Nanobody variants against a Niveispirillum DUF4878 protein

The target was a DUF4878 domain-containing protein from Niveispirillum.

Target sequence: MKMTTMGGRMLAAVSLLALAGCGGEPSEGDMRDALQAQIDQANKMAAAYGATGAKTVLEDFKKVGCAKAEGTAAYACTVTVRMKGPMVDASGTTEMRFAKGEDGWVVVQ

Starting nanobody, numbered sequentially along the chain: QLQLVESGGGLVQAGGSMRLSCAASRNVNFLDVGWHRQAPGKQRELVAKIVVILISYADSVKGRFTISRDNTKNTVYLQMNSLKVEDTAVYYCAAEPWGGEELYWGQGTQVTVSS

This is the structural model for those sequences.
Amino acid sequence: MKMTTMGGRMLAAVSLLALAGCGGEPSEGDMRDALQAQIDQANKMAAAYGATGAKTVLEDFKKVGCAKAEGTAAYACTVTVRMKGPMVDASGTTEMRFAKGEDGWVVVQ
Amino acid sequence: QLQLVESGGGLVQAGGSMRLSCAASRNVNFLDVGWHRQAPGKQRELVAKIVVILISYADSVKGRFTISRDNTKNTVYLQMNSLKVEDTAVYYCAAEPWGGEELYWGQGTQVTVSS
């Protein structure tokens, strides 16, 4: 009596593929990459204006947690961050917002 | 909670320079900060902002205005060069906690550019 088991199992395999990585919210790596991209852009702009001092550096970044902001595509995330640079010297826990853009996650306001 | 007080406004001739200051009642790390302005009969508009560490400007002021901050003094600045009569407005300092929902405003400082 093999016929009942064959039909049902094909659909289950499709469902398992759909479960891979479907959290919806940004991972710690996604958020770190988004913030680092903003830092890289800021450092590039400073260099274009002839700045020769220390760059902004992301020294530590940890994900604490995220919640989807109701009515938006953004996630409101609590993170622990350590940043040093000419316009920032900040260490601690803060909230940041992230949204999925065309080329990955981005920091949003 | 957070209080912002602008200073440095006044009367200046076209082509001149002026620096606005905004004193914050607490540390400006972990705050998005910016300057807005409202000309007579117009809506308040963004002039310059720092979001996390990324600076942006309204097109009308690019190359003439510079936003900065000095965290040791809890102060945000707007350096305004090559001023035009069109820059006449009340200038407001604004701040918002990162990921926050509340925007704090100063009471504004008048900038008048005469020809």

All structures and binding effects described here were computed, and none was measured in an experiment.

The first candidate changed binder asparagine 29 to tyrosine, in CDR1, and was expected to be a far weaker binder than the start. Asn29 had made a hydrogen bond to the backbone of target Asp89 and rested against target Ala90. The variant could not be placed reliably on the target. A short amide can reach a nearby backbone in little space, and a tyrosine ring may have been too bulky to do the same.

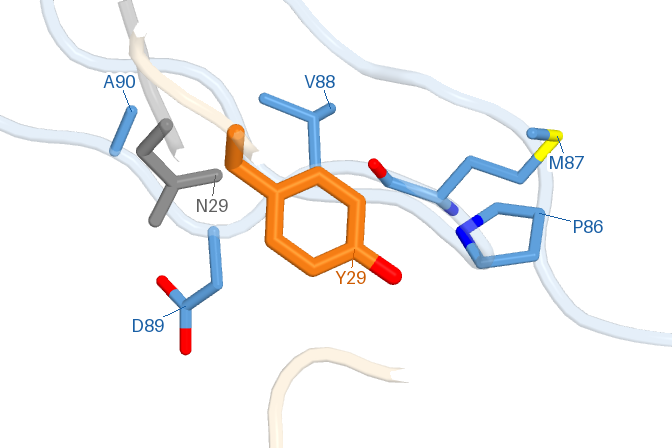
Asparagine 29 (gray) to tyrosine (orange), laid onto the earlier design's pose, with target residues Pro86 to Ala90 in blue. Dashes in these pictures mark polar contacts in a single prediction; the text follows the consensus of the predictions, so the two can differ.

Swapping the same asparagine 29 to phenylalanine gave a candidate expected to be a much weaker binder than the start. No dependable complex emerged. Phenylalanine has no side-chain group to bond with the backbone of target Asp89, and both aromatic results suggested that this spot suited something small and polar.

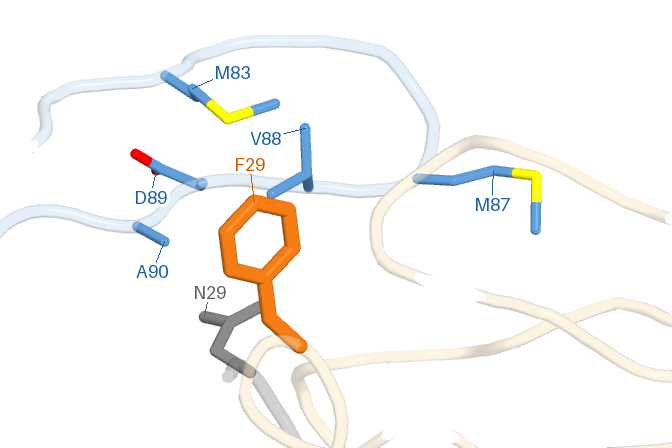
Asparagine 29 to phenylalanine, overlaid on the earlier pose near target Met83, Asp89 and Ala90.

In CDR2, binder leucine 54 to valine was expected to make a weaker binder than the start. Leu54 had lain against Gln38, Gln41 and Ala42 on a target helix. Valine is also hydrophobic, but it is shorter and may not have reached across that surface. Its placement was too uncertain to confirm this.

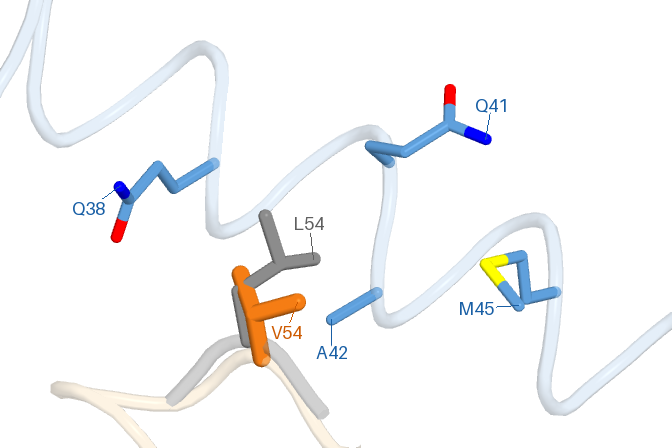
Leucine 54 to valine, with target Gln38, Gln41, Ala42 and Met45.

With leucine 54 to tyrosine, the nanobody was expected to be a far weaker binder than the start. Leucine's fit against target Gln38, Gln41 and Ala42 gave way to no well-defined arrangement. A long, flat ring perhaps could not settle on the helix as the branched aliphatic chain had.

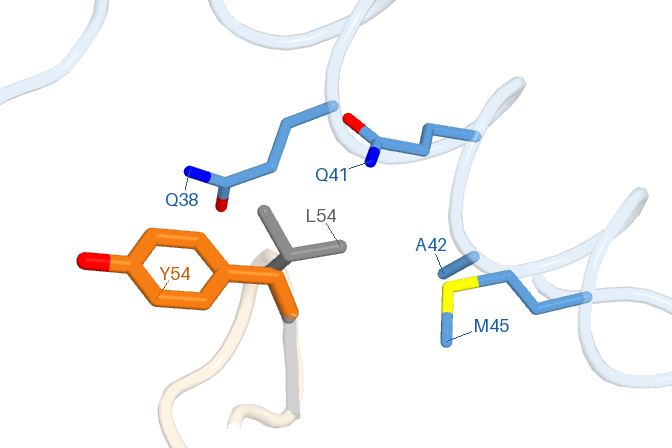
Leucine 54 to tyrosine, set on the earlier pose beside target Gln38, Gln41, Ala42 and Met45.

Binder valine 51 to isoleucine, in CDR2, was expected to yield a much weaker binder than the start. Val51 had sat against target Gln109, at the end of the target chain. Isoleucine adds only a methylene group, so the size of the loss hinted at very limited room, though there was no trustworthy structure to show a clash.

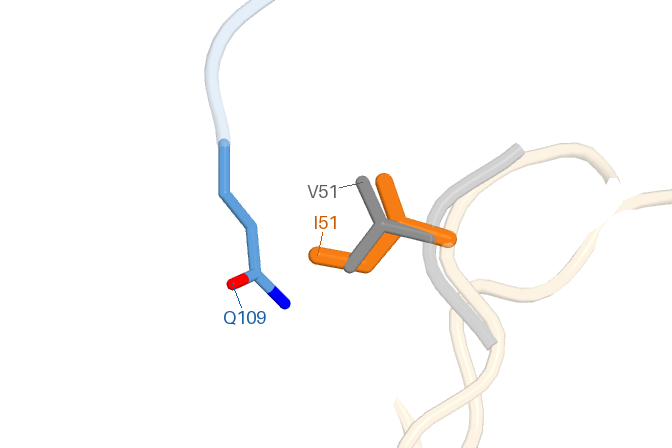
Valine 51 to isoleucine, superimposed on the earlier pose next to target Gln109.

The candidate carrying aspartate 32 to leucine, in CDR1, was expected to be a weaker binder than the start. Binder Asp32 had only grazed target Gln109, and the variant's position on the target was unresolved. So faint a contact did not explain the loss.

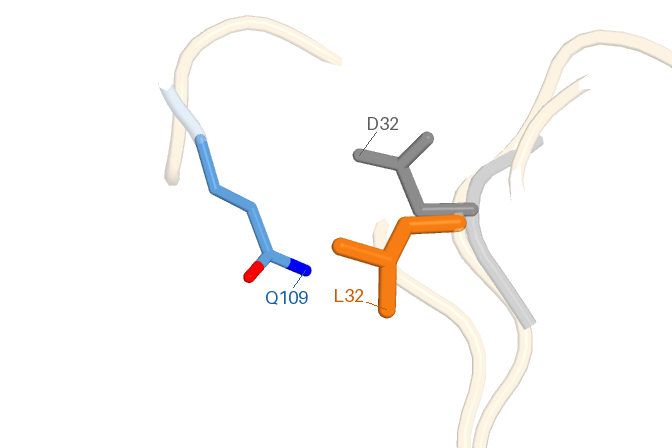
Aspartate 32 to leucine, placed on the earlier pose with target Gln109.

Changing binder phenylalanine 30 to proline, also in CDR1, was expected to produce a far weaker binder than the start. Phe30 had covered a patch of target strands formed by Val81, Ala90, Ser91, Gly92 and Thr94, where small residues leave room for a ring to lie close. The variant had no convincing docked arrangement. Proline probably gave up much of that coverage, and it may also have bent the loop.

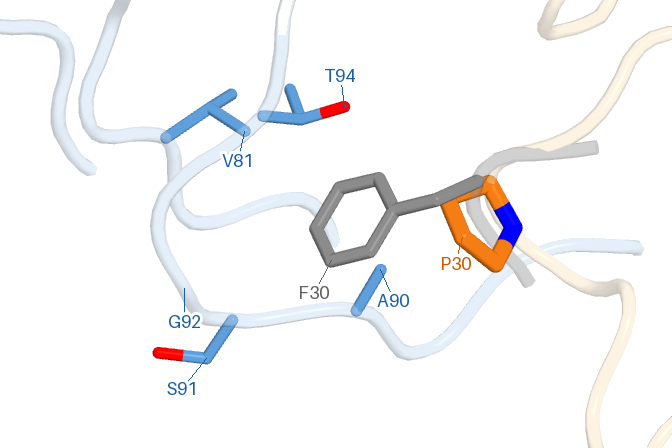
Phenylalanine 30 to proline, laid onto the earlier pose over target Val81, Ala90, Ser91, Gly92 and Thr94.

Phenylalanine 30 to leucine came next, and this candidate was expected to be a much weaker binder than the start. Its contacts could not be assigned with confidence. Leucine kept the position hydrophobic without proline's backbone restriction, so the target patch around Gly92 seemed to need the size and flatness of the phenyl ring as well.

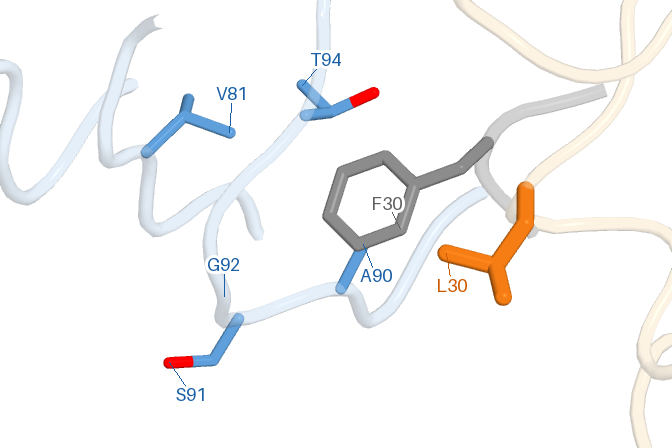
Phenylalanine 30 to leucine, overlaid on the earlier pose with target Val81, Ala90, Ser91, Gly92 and Thr94.

Back in CDR2, leucine 54 to phenylalanine was expected to give a far weaker binder than the start. No reliable fit replaced leucine's contacts with target Gln38, Gln41 and Ala42. Because phenylalanine lacks tyrosine's hydroxyl, the ring itself became the likelier problem at this position.

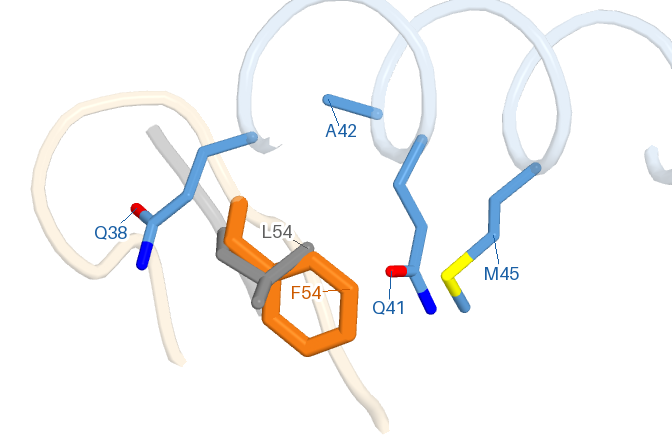
Leucine 54 to phenylalanine, beside target Gln38, Gln41, Ala42 and Met45.

With isoleucine 53 to valine, in CDR2, the nanobody was expected to be a stronger binder than the start. Ile53 had touched target Gln38, Ile39 and Ala42 on the helix, along with Met83 and Val88. Val53 kept only the helix contacts, but new ones appeared elsewhere. Binder Val52 met target Met96, and in the binder framework Arg69 formed a hydrogen bond to the backbone of target Met87 while Asn71 leaned on target Val88. The smaller side chain may have let the surrounding surface seat more closely. This became the best design so far, and Val53 was carried forward.

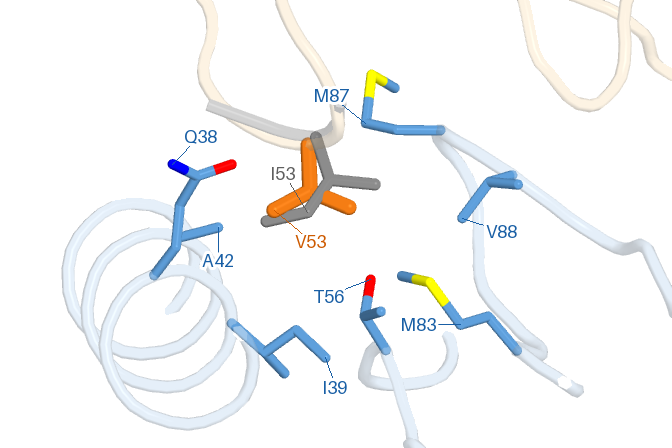
Isoleucine 53 to valine, among target Gln38, Ile39, Ala42, Met83, Met87 and Val88.

On that background, binder glutamate 96 to tyrosine, in CDR3, was expected to make a far weaker binder. In the best design so far, Glu96 had a hydrogen bond to target Gln109. The variant could not be positioned with any certainty. Loss of that bond may have mattered, or the large ring may have crowded the base of the loop.

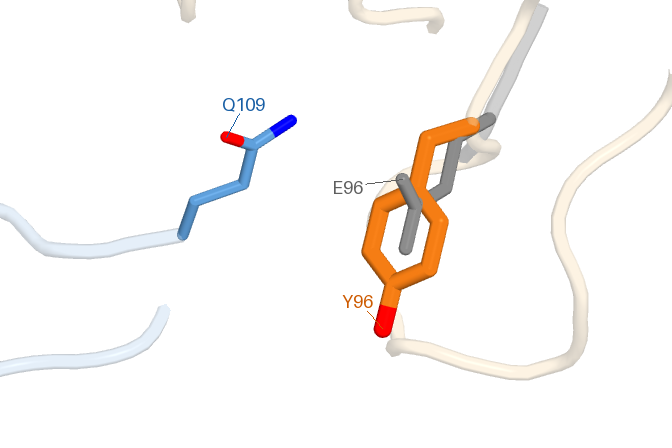
Glutamate 96 to tyrosine, with target Gln109.

The swap of binder leucine 54 to histidine was expected to leave a much weaker binder than the best design so far. Histidine put a polar ring where leucine had met target Gln38, Gln41 and Ala42, and no credible complex resulted. Every ring tried here had cost more than the shorter valine did, which pointed to a preference for an aliphatic chain of leucine's length.

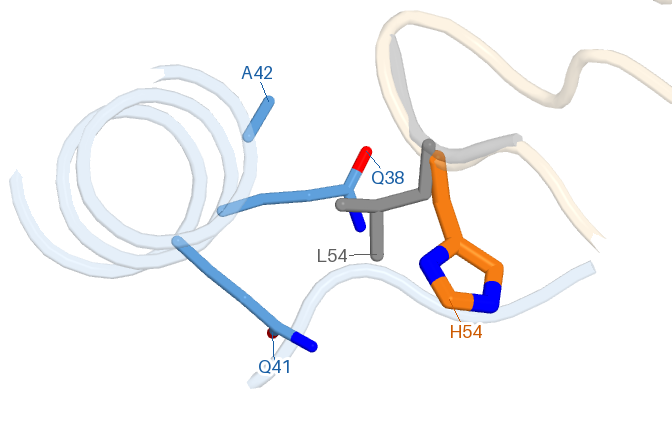
Leucine 54 to histidine, set on the earlier pose against target Gln38, Gln41 and Ala42.

Binder glutamate 101 to glutamine, in CDR3, gave a candidate expected to be a stronger binder than the best design so far. Glu101 had formed a salt bridge with target Arg97, whereas neutral Gln101 only brushed target Glu95 and Arg97. Meanwhile, binder Phe30 gained contact with target Val88, and binder Val53 with target Met87. Binder Asn71 traded its contact with target Val88 for a hydrogen bond to the backbone of target Pro86. Exposed salt bridges often contribute little, and removing a negative charge near target Glu95 may have eased repulsion or let the nanobody shift. Gln101 was kept alongside Val53.

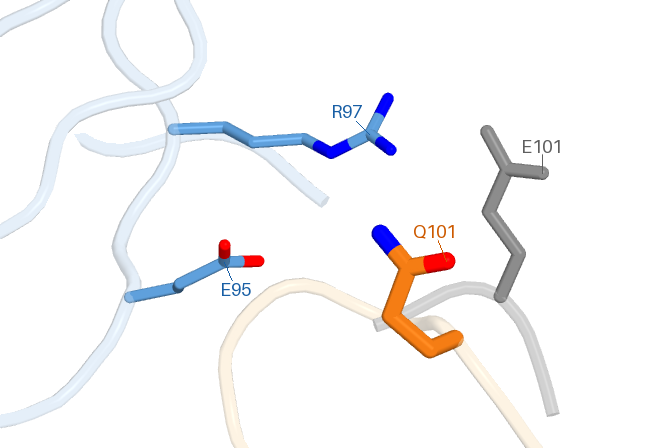
Glutamate 101 to glutamine, near target Glu95 and Arg97.

A candidate with glycine 99 to glutamate, in CDR3, was expected to be a far weaker binder than that double variant. The backbone of binder Gly99 had been hydrogen-bonded to the backbone of target Glu95, in a strand. The variant's binding geometry was uncertain. Such a close approach may have required the absence of a side chain, and glutamate would also have brought like charges together.

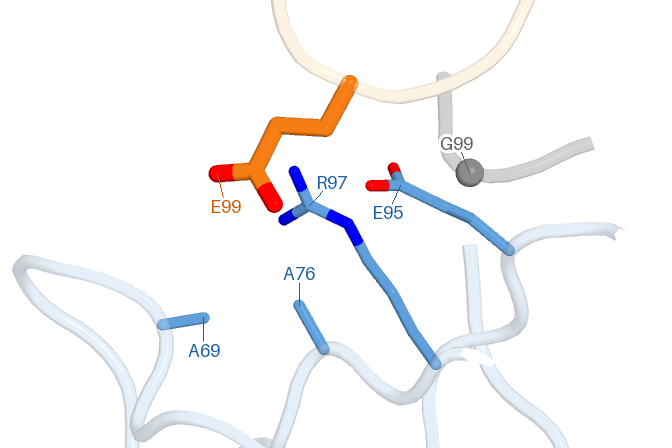
Glycine 99 to glutamate, superimposed on the earlier pose with target Ala69, Ala76, Glu95 and Arg97.

Changing binder glutamate 96 to lysine was expected to produce a stronger binder than the best design so far. By this stage Glu96 had no steady contact with the target. Lys96 only skimmed target Gln109, and binder Trp98 lost a contact with target Met83, so the contacts did not account for the gain. One possibility was that a flexible, positive side chain suited the negatively charged end of the target chain better than glutamate or a rigid tyrosine did. Lys96 was carried forward with Val53 and Gln101.

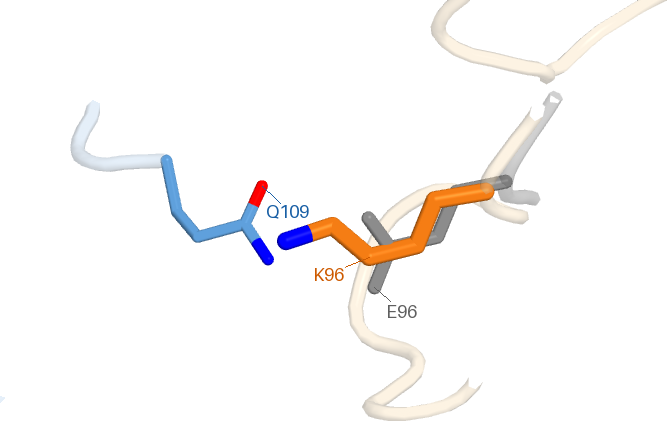
Glutamate 96 to lysine, next to target Gln109.

With valine 53 to glycine, the nanobody was expected to be a much weaker binder than the triple variant. Val53 had nestled among target Gln38, Ile39, Ala42 and Met87, and without it no dependable fit was found. Trimming isoleucine to valine had helped, but removing the side chain probably left a gap and loosened CDR2.

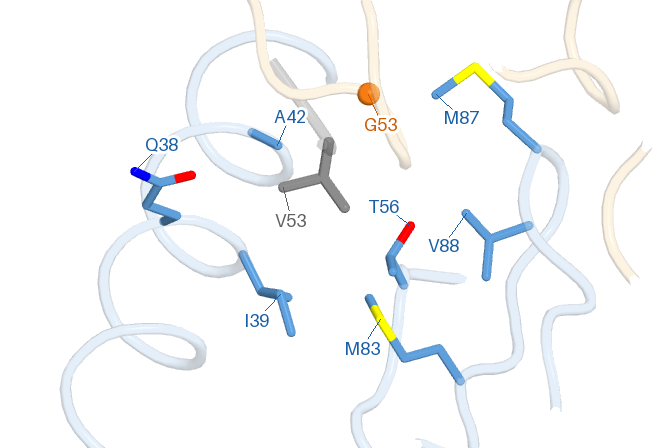
Valine 53 to glycine, with target Gln38, Ile39, Ala42, Met83, Met87 and Val88.

In CDR1, phenylalanine 30 to tyrosine was expected to give a far weaker binder than the best design so far. Binder Phe30 had still lain across target Val81, Ala90, Ser91, Gly92 and Thr94, while the variant lacked a reliable placement. Tyrosine differs only by a hydroxyl, which may have found neither room nor a hydrogen-bond partner in that patch.

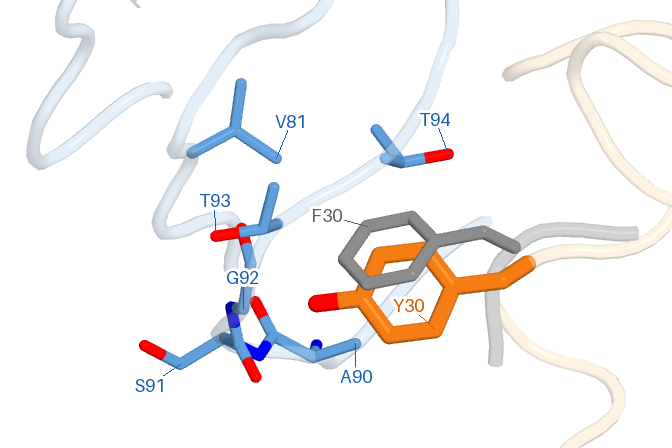
Phenylalanine 30 to tyrosine, laid onto the earlier pose over target Val81 and Ala90 to Thr94.

The best design overall combined isoleucine 53 to valine, glutamate 96 to lysine and glutamate 101 to glutamine. It was expected to be a far stronger binder than the start, and its interface was predicted with confidence.

Final sequence: QLQLVESGGGLVQAGGSMRLSCAASRNVNFLDVGWHRQAPGKQRELVAKIVVVLISYADSVKGRFTISRDNTKNTVYLQMNSLKVEDTAVYYCAAKPWGGQELYWGQGTQVTVSS

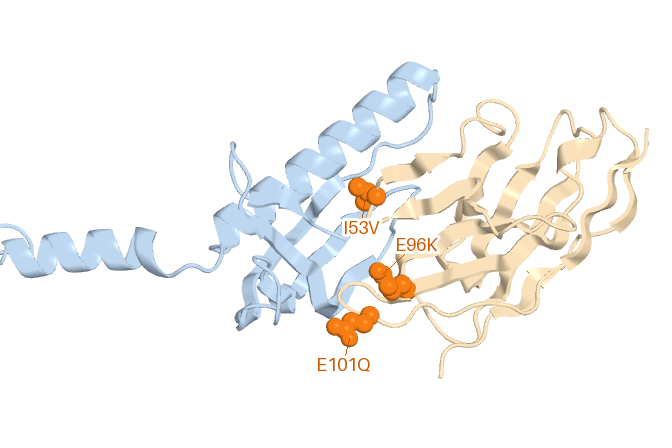
The whole final complex, with the target pale blue, the binder pale orange and the changed side chains Val53, Lys96 and Gln101 as orange spheres.

The predictions favored closely sized hydrophobic side chains on both the strands and the helix of this target. On the strands, they favored phenylalanine at binder position 30, over target Val81, Ala90 to Gly92 and Thr94, with a small, polar asparagine at binder position 29 beside target Ala90. On the helix around target Gln38 and Ala42, they favored valine at binder position 53 and leucine at 54. Valine was also preferred at binder position 51, against target Gln109. In the final model, binder Trp98 lay against target Val88, Thr94 and Met96, binder Val52 against target Met96, binder Ile50, Ile55 and Arg69 around target Met87, and binder Asn71 against target Asp89, although none of these positions was varied.

In CDR3, the predictions favored glycine at 99 and less negative charge, with lysine at 96 and glutamine at 101, even at the price of a salt bridge. They disfavored aromatic rings at binder positions 29, 54 and 96, proline, leucine or tyrosine at 30, leucine in place of Asp32, extra bulk at 51, glycine at 53, a shorter chain at 54 and glutamate at 99.